Side-chain changes in an antibody Fv modelled against FliS

The target is the flagellar export chaperone FliS from Nitrospirota.

FliS sequence: MQTATLNHQPEGMVSDRVKIVTMLYDGAINFIIKAKEKLEVGDTVGKTHFIKKTSAIVTELANSLNMDGGEIAINLKNLYDFVLERLIKAEINNSMDALNDAEKVMEILRGSWQEMQEVKQV

Starting Fv, numbered sequentially along each chain: VH: EVQLQQSGAELVRPGALVKLSCKASGFNFKLWFIHWVKQRPEQGLELIGWILAGTGMTIYDPKFQDKASITADTSSNTAYLQLSSLTSEDTAVYYCARQDSATLDYWGQGTTLTVSS VL: DIKMTQSPSSMSASLGESVTITCKASRDISNKLSWYQQKPWKSPKTLIYYANKLQDGVPSRFSGSGSGQDYSLTISSLESDDTATYYCLQTLLSPFTFGSGTKLELK

Folding the sequences together gives this model.
């Protein structure tokens, strides 16, 4: 159990936002994986469905950024916009490579987010 | 401040290989896109490709797929452009530039490459 | 890949005049377009991003417009400092692509 050593930020509202962002990353990655599965079997309608779900999550993450947060916020915006660009490419070209790129960046963001929560609380 | 400092001019022979460098400072290099741009004398800007520094992920314009190799070293905050099988067509100024979500917001000073027989 | 058709390739104009440079994309790029100014022997400098947003420190006599496939850069009240080559860049899809450039000279 990590609750005592993982450390919330001091109060519960910050902790809830952290959990919500984690769920959004996990959801986006899951929908990318499902889009890849649909593409592999030639289900273009299913692929587009899961691309749209992924795009909605990443757009929400991008819109939730506080751009007064300096370079980190600009960098996150840049990475979210890259994922959205790769999702457009995947939809237009049925590109497995673009879905793999999107997944890779979301996994990196997920890992960086998780590390930040764990390391700074120990 | 954000800076991209490029390596000095190169004079090389046809058929050779060259590696140009672009050293970044003033930002968190490893999660930023670095582009390489070619400009031949009296000609326009051509985008070669980019790297997402800490990941090694690259995309190239198809025109440069077999000519260019872009790498990065996050321990030195340096991006590299390697050009192979050089010809007079490769004589150009080469720029590196950082991408934000909207634009190429910071540019290096350029490196002149001259391929001379 | 998205092709950018920029025109004209060169132009001459007098001080105080207004000029317009155009870029046409081979598909809708949803305002993912930026404009750059490059003076001789210098690195390019951003003027406009997201089709119509002025970069900090750029004079308001520069403006961008357009949507879909068709975009324009307008320079009003030309000054001698505006002698340069201008480029558009699409940033909708990698690989990103530049227009061919417009060389602006003052008479």
């Amino acid at each position: 159990m990590q609750t005592a050593t993982l450390n919330h930020q001091p109060e519960g509202m910050v902790s809830d936002r952290v959990k919500i962002v984690t769920m959004l990353y996990d959801g986006a990655i899951n929908f990318i994986i499902k889009a890849k599965e649909k593409l592999e079997v030639g289900d273009t309608v299913g692929k587009t469905h899961f691309i749209k779900k992924t795009s909605a999550i990443v757009t929400e993450l991008a819109n939730s950024l506080n751009m007064d947060g300096g370079e980190i916020a600009i960098n996150l915006k840049n990475l979210y916009d890259f994922v959205l660009e790769r999702l457009i490419k995947a939809e237009i070209n049925n590109s497995m490579d673009a879905l793999n790129d999107a997944e890779k960046v979301m996994e990196i963001l997920r890992g960086s987010w998780q590390e930040m929560q764990e390391v700074k609380q120990v | 401040e954000v800076q991209l400092q490029q390596s000095g001019a190169e004079l090389v022979r046809p058929g050779a290989l060259v590696k140009l460098s672009c050293k970044a400072s003033g930002f968190n290099f490893k999660l930023w896109f670095i582009h390489w741009v070619k400009q031949r004398p009296e000609q326009g800007l051509e985008l070669i490709g980019w790297i997402l520094a800490g990941t090694g992920m690259t995309i190239y314009d198809p025109k440069f797929q077999d000519k260019a190799s872009i790498t990065a070293d996050t321990s030195s905050n340096t991006a590299y452009l390697q050009l192979s099988s050089l010809t007079s067509e490769d004589t150009a100024v080469y720029y590196c530039a950082r991408q934000d979500s909207a634009t190429l917001d910071y540019w290096g000073q350029g490196t002149t490459l001259t391929v001379s027989s | 890949d998205i092709k950018m058709t920029q025109s004209p390739s060169s132009m001459s104009a007098s001080l105080g005049e207004s000029v317009t440079i155009t870029c046409k994309a081979s598909r809708d790029i949803s305002n993912k377009l930026s404009w750059y100014q490059q003076k001789p022997w210098k690195s390019p400098k951003t003027l406009i991003y997201y089709a119509n947003k002025l970069q900090d420190g750029v004079p308001s006599r520069f403006s961008g417009s357009g949507s879909g496939q068709d975009y324009s850069l307008t320079i009003s009240s030309l000054e001698s400092d505006d002698t340069a080559t201008y480029y558009c860049l699409q940033t909708l899809l990698s690989p990103f692509t530049f227009g061919s450039g417009t060389k602006l000279e003052l008479k």

Every structure and binding effect described here is predicted by computation, not measured.

(1) The first variant combines VH Leu52Tyr in CDR-H2 with VL Leu93Thr in CDR-L3. In the starting design, which serves as the reference, these leucines rest against FliS Leu79 and Glu85, respectively. The variant is expected to be a much weaker binder. It has no reliable modelled placement on the target, so its contacts cannot be read. Tyrosine may be too large beside FliS Leu79, but either change could be responsible.

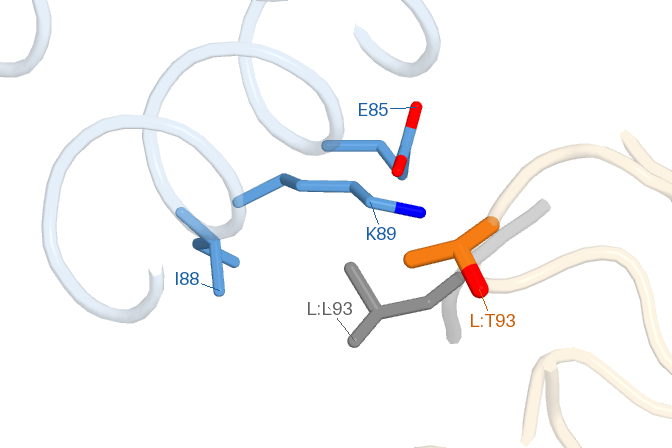
VL Leu93Thr is shown with FliS Glu85, Ile88 and Lys89, with the old side chain in gray, the new one in orange and target residues in blue. Dashes in these pictures mark polar contacts in a single prediction; the text follows the consensus of the predictions, so the two can differ.

(2) VL Ser94Thr adds a methyl group to a CDR-L3 residue that forms a backbone hydrogen bond with FliS Glu85. Binding is expected to stay about the same. Threonine keeps that bond, packs against FliS Glu85 and adds hydrogen bonds involving Glu85, Arg86 and Lys89, while VH Ile59 reaches FliS Arg86. These polar bonds may merely replace bonds to water. The reference stands.

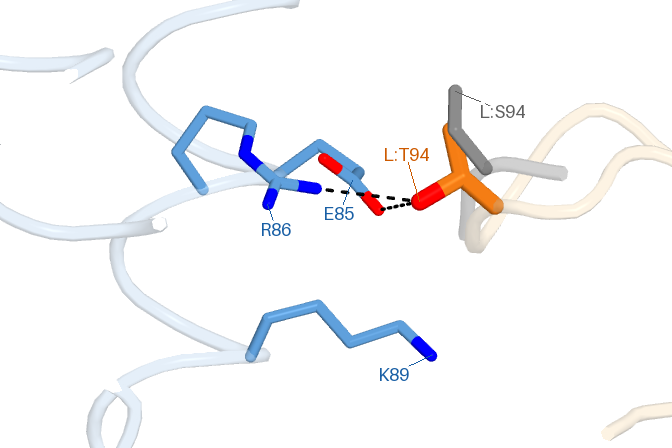
VL Ser94Thr is shown with FliS Glu85, Arg86 and Lys89.

(3) VL Leu92Phe and VL Leu93Asp alter adjacent CDR-L3 residues, of which the first grazes FliS Glu85 and the second packs against it. Together they are expected to help greatly, and this variant becomes the reference. VL Phe92 makes no lasting target contact, whereas VL Asp93 forms a salt bridge with FliS Lys89, despite lying near the like charge of Glu85. Elsewhere, VH Lys30 and Leu31 gain contact with FliS Ser112, and VH Thr55 with FliS Lys104. The salt bridge is a plausible source of the gain, although neither change is tested alone.

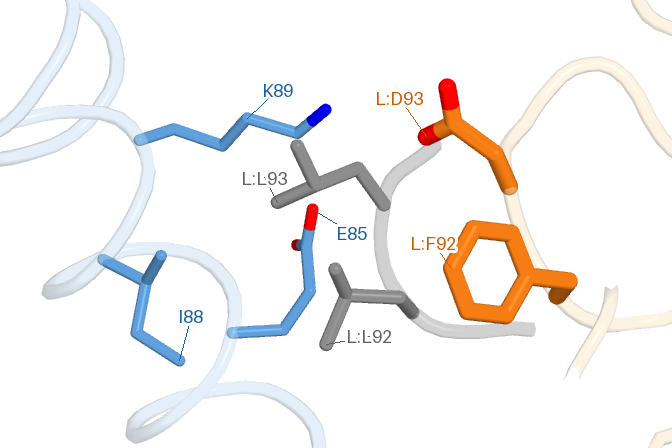
VL Leu93Asp and Leu92Phe are shown with FliS Glu85, Ile88 and Lys89.

(4) VH Asp100Ala removes a negative charge from CDR-H3, at a position that only brushes FliS Ile74 and Asn78. A stronger binder is expected, and the change is carried into the reference. Alanine touches the same residues just as lightly. VH Trp32 gains packing on FliS Ile74, and VH Asp105 now lies near the like-charged FliS Glu71. The benefit probably comes from shedding a carboxylate that has no positive partner on this part of the target.

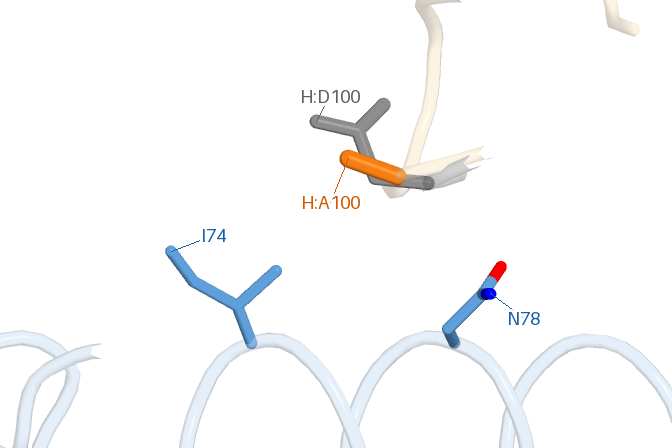
VH Asp100Ala is shown with FliS Ile74 and Asn78.

(5) In CDR-H1, VH Lys30Thr is paired with VH Leu31Arg. The lysine forms a salt bridge with FliS Glu115, while the leucine packs against FliS Ile108, Ser112 and Met116 and makes a backbone hydrogen bond with Asn75. This pair is expected to hurt badly, and the reference is kept. No trustworthy complex emerges. Threonine cannot form the salt bridge, and arginine would bring charge to a largely nonpolar patch, so either could contribute.

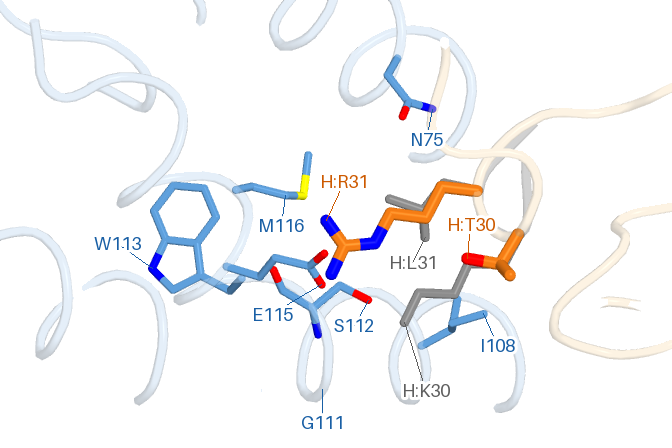
VH Leu31Arg and Lys30Thr, laid onto the earlier design's pose, are shown with FliS residues including Asn75, Ile108, Ser112, Glu115 and Met116.

(6) VH Gln99Leu and VH Ser101Leu replace two polar residues in CDR-H3. The glutamine has a backbone hydrogen bond with FliS Asn78, and the serine makes only glancing contact with FliS Ile74, Lys77, Asn78 and Asp81. The resulting Fv is expected to be a stronger binder and takes over as the reference. Both leucines make backbone hydrogen bonds with FliS Asn78, and VH Leu101 also packs against FliS Ile74 and Lys77. Covering the isoleucine and the lysine's hydrocarbon stem could explain the gain, though a contribution from VH Leu99 cannot be excluded.

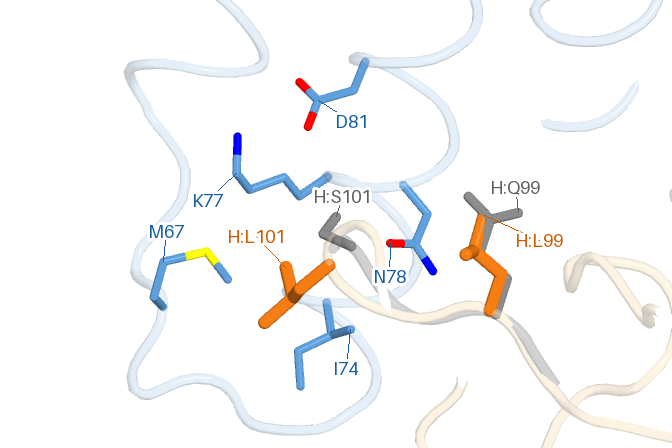
VH Ser101Leu and Gln99Leu are shown with FliS Met67, Ile74, Lys77, Asn78 and Asp81.

(7) VH Met57Ile accompanies VH Ala100Asp. The CDR-H2 methionine lies against FliS Phe82, Asp101 and Lys104, and the alanine lightly touches FliS Ile74 and Asn78. The combination is expected to be a far weaker binder and is not retained. Isoleucine keeps the methionine's partners, but the aspartate sits close to FliS Glu71. VH Trp32 loses its packing on FliS Ile74 and its hydrogen bond to Asn75, and VH Leu99 loses its bond to FliS Asn78. Charge repulsion may unsettle these loops, although this variant cannot separate the two changes.

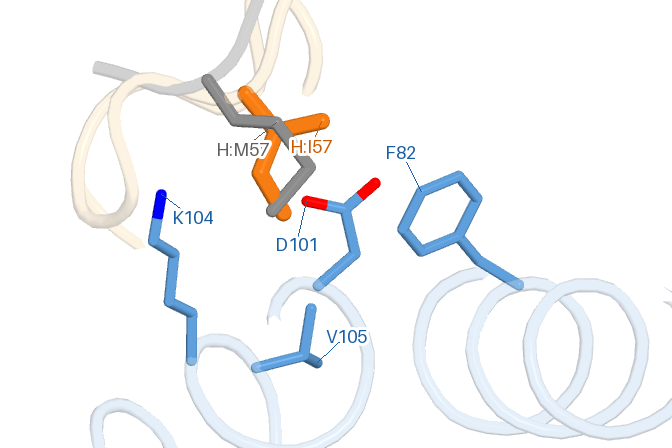
VH Met57Ile is shown with FliS Phe82, Asp101, Lys104 and Val105.

(8) VH Gly54Leu in CDR-H2 and VL Tyr50Trp in CDR-L2 enlarge two peripheral residues. The glycine skims FliS Ile108, and the tyrosine skims FliS Lys77 and Asp81. These changes are expected to hurt severely, so the reference stays. VH Leu54 packs against FliS Ile108, while VL Trp50 finds no stable partner. The salt bridge from VH Lys30 to FliS Glu115 disappears, as does the packing of VH Leu31 on FliS Ile108 and Ser112. Crowding is possible, but neither the lost contacts nor either change can be singled out as the cause.

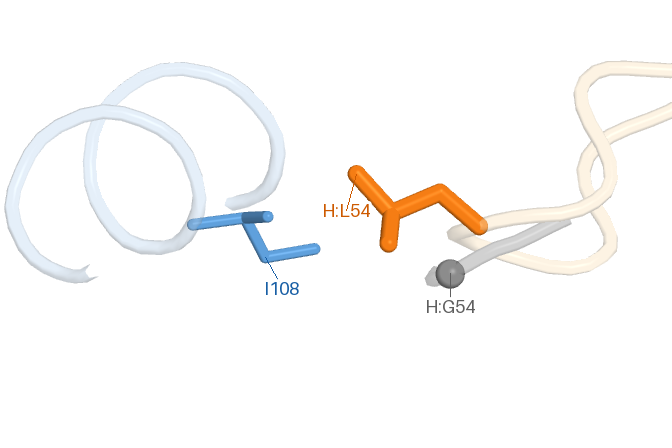
VH Gly54Leu is shown with FliS Ile108.

(9) VH Leu101Tyr puts an aromatic ring in place of the leucine that packs on FliS Ile74 and Lys77. It is expected to hurt, and leucine is retained. Tyrosine keeps the backbone hydrogen bond to FliS Asn78 and the contact with Lys77, but packs on Met67 instead of Ile74. This suggests that covering FliS Ile74 is worth more than reaching the loop that carries Met67.

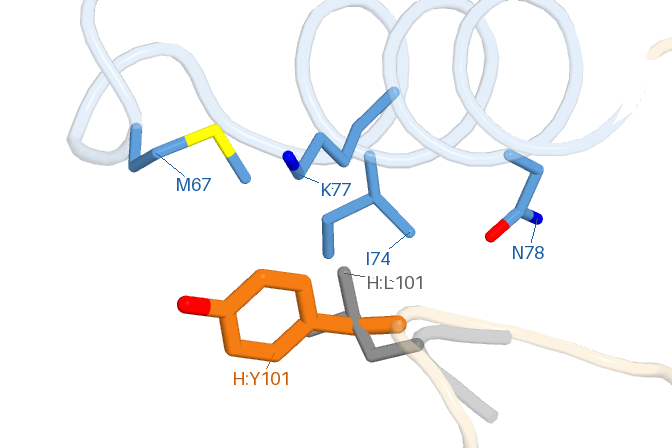
VH Leu101Tyr is shown with FliS Met67, Ile74, Lys77 and Asn78.

(10) VH Thr55Ala shortens a CDR-H2 side chain that rests on FliS Lys104 and Ile108. The change is expected to make little difference, and the reference remains. Alanine only just reaches those residues, and VH Leu31 loses its packing on FliS Ile108, while VH Phe33 gains packing on FliS Asn78. Either these shifts offset each other or the threonine contributes little.

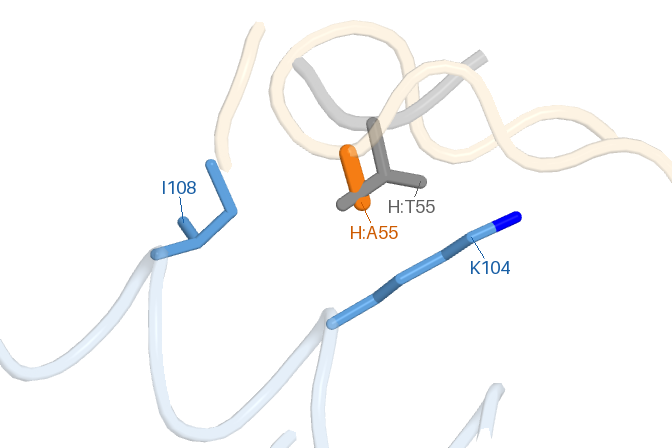
VH Thr55Ala is shown with FliS Lys104 and Ile108.

(11) VH Gly54Ala adds a methyl group where the glycine just reaches FliS Ile108. The variant is expected to bind about as well as the reference, which is kept. Alanine packs on FliS Ile108, while VH Lys30 and Leu31 lose the same contacts as in variant 8. Those losses alone are therefore unlikely to explain that variant's large drop, which may owe more to the leucine's bulk or to VL Trp50.

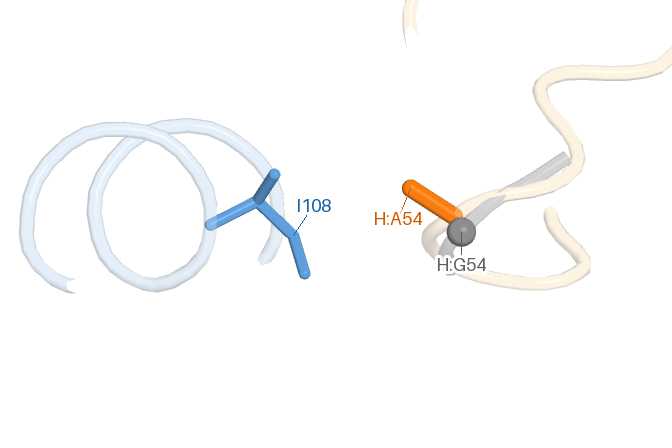
VH Gly54Ala is shown with FliS Ile108.

(12) VH Ala100Asp is now made alone, replacing the alanine that brushes FliS Ile74 and Asn78. A much weaker binder is expected, and alanine stays. The aspartate again approaches FliS Glu71, and VH Leu101 loses its packing on FliS Lys77. Repulsion between the carboxylates is the likely cause. This change could account for the drop in variant 7, leaving the effect of VH Met57Ile unresolved.

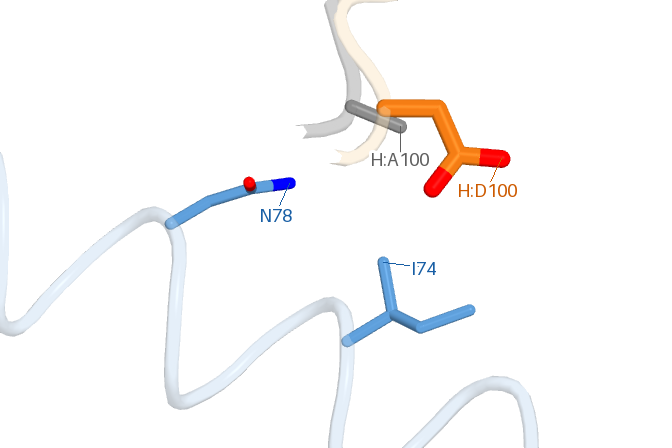
VH Ala100Asp is shown with FliS Ile74 and Asn78.

(13) VH Thr55Ala is combined with VH Ala100Asp, altering the threonine on FliS Lys104 and Ile108 and the alanine beside FliS Ile74 and Asn78. The pair is expected to hurt and is set aside. VH Ala55 and Leu52 pack on FliS Ile108, VH Asp100 lies near FliS Glu71, and VH Lys30 loses its salt bridge. The aspartate is probably responsible, given each change's effect alone. The contacts do not clearly explain why the drop is milder than in variant 12.

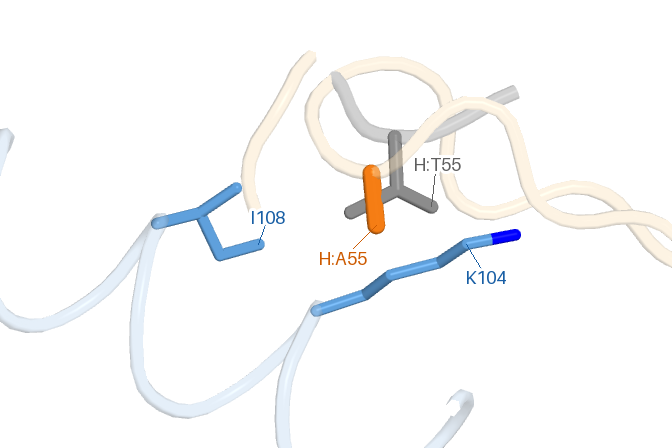
VH Thr55Ala is shown with FliS Lys104 and Ile108.

(14) VL Thr91Gly removes the side chain of a CDR-L3 residue that has no persistent contact with FliS. No appreciable effect on binding is expected, and the reference is unchanged. Glycine also stays clear of the target, which suggests that the modelled interface does not depend on this threonine.

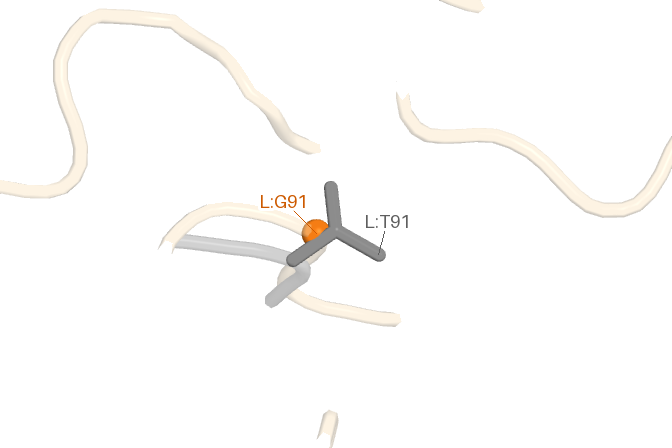
VL Thr91Gly is shown, with no FliS residue close enough to be drawn.

(15) VH Gly54Ala is joined by VH Ala100Asp, at positions that lightly touch FliS Ile108 and FliS Ile74 and Asn78, respectively. This Fv is expected to be a far weaker binder than the reference, which stands. VH Ala54 packs on FliS Ile108, the CDR-H1 losses of variant 11 recur, and VH Asp100 is again near FliS Glu71. Since VH Gly54Ala alone is about neutral, the charge clash is the likelier cause.

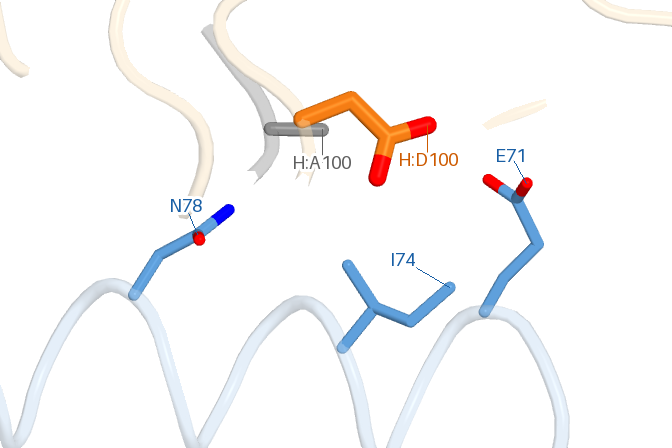
VH Ala100Asp is shown with FliS Glu71, Ile74 and Asn78.

(16) VH Leu101Glu places a negative charge where the leucine covers FliS Ile74 and Lys77. The variant is expected to be a weaker binder and is not carried forward. Glutamate keeps the backbone hydrogen bond to FliS Asn78, but loses the packing and forms no salt bridge with Lys77. As with tyrosine, the loss of nonpolar contact with FliS Ile74 offers a likely explanation.

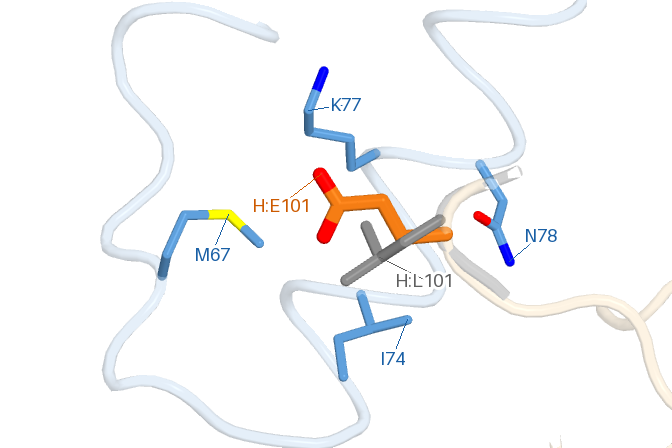
VH Leu101Glu is shown with FliS Met67, Ile74, Lys77 and Asn78.

The best design overall is variant 6, which carries VH Gln99Leu, Asp100Ala and Ser101Leu together with VL Leu92Phe and Leu93Asp. Its interface is modelled with confidence, and it is expected to be a much stronger binder than the starting Fv.

Final sequence: VH: EVQLQQSGAELVRPGALVKLSCKASGFNFKLWFIHWVKQRPEQGLELIGWILAGTGMTIYDPKFQDKASITADTSSNTAYLQLSSLTSEDTAVYYCARLALATLDYWGQGTTLTVSS VL: DIKMTQSPSSMSASLGESVTITCKASRDISNKLSWYQQKPWKSPKTLIYYANKLQDGVPSRFSGSGSGQDYSLTISSLESDDTATYYCLQTFDSPFTFGSGTKLELK

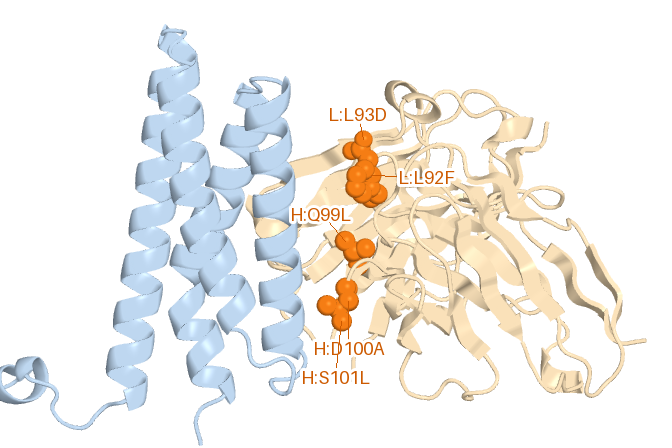
The whole final complex is shown with FliS in pale blue, the Fv in pale orange and the side chains that differ from the start as orange spheres.

The predictions favor a binder that covers the nonpolar parts of the FliS helices and pairs with the charges around them. VH Trp32, Phe33, Trp50, Leu52 and Met57 supply aromatic and aliphatic packing across FliS Ile74, Leu79 and Phe82, and VH Leu31 covers FliS Ile108 and Met116, although none of these is varied alone. In CDR-H3, backbone hydrogen bonds engage FliS Asn78, with a small, uncharged alanine favored at VH 100 and leucine at VH 101. Salt bridges link VH Arg98 to FliS Glu71, VH Lys30 to FliS Glu115 and VL Asp93 to FliS Lys89.

The clearest thing to avoid is aspartate at VH 100, near FliS Glu71, followed by tyrosine or glutamate at VH 101. The paired changes at VH 30 and 31, VH 52 and VL 93, and VH 54 and VL 50 are also strongly disfavored, though the cost cannot be assigned within each pair. Alanine at VH 54 or 55, glycine at VL 91 and threonine at VL 94 are each predicted to be tolerated without benefit.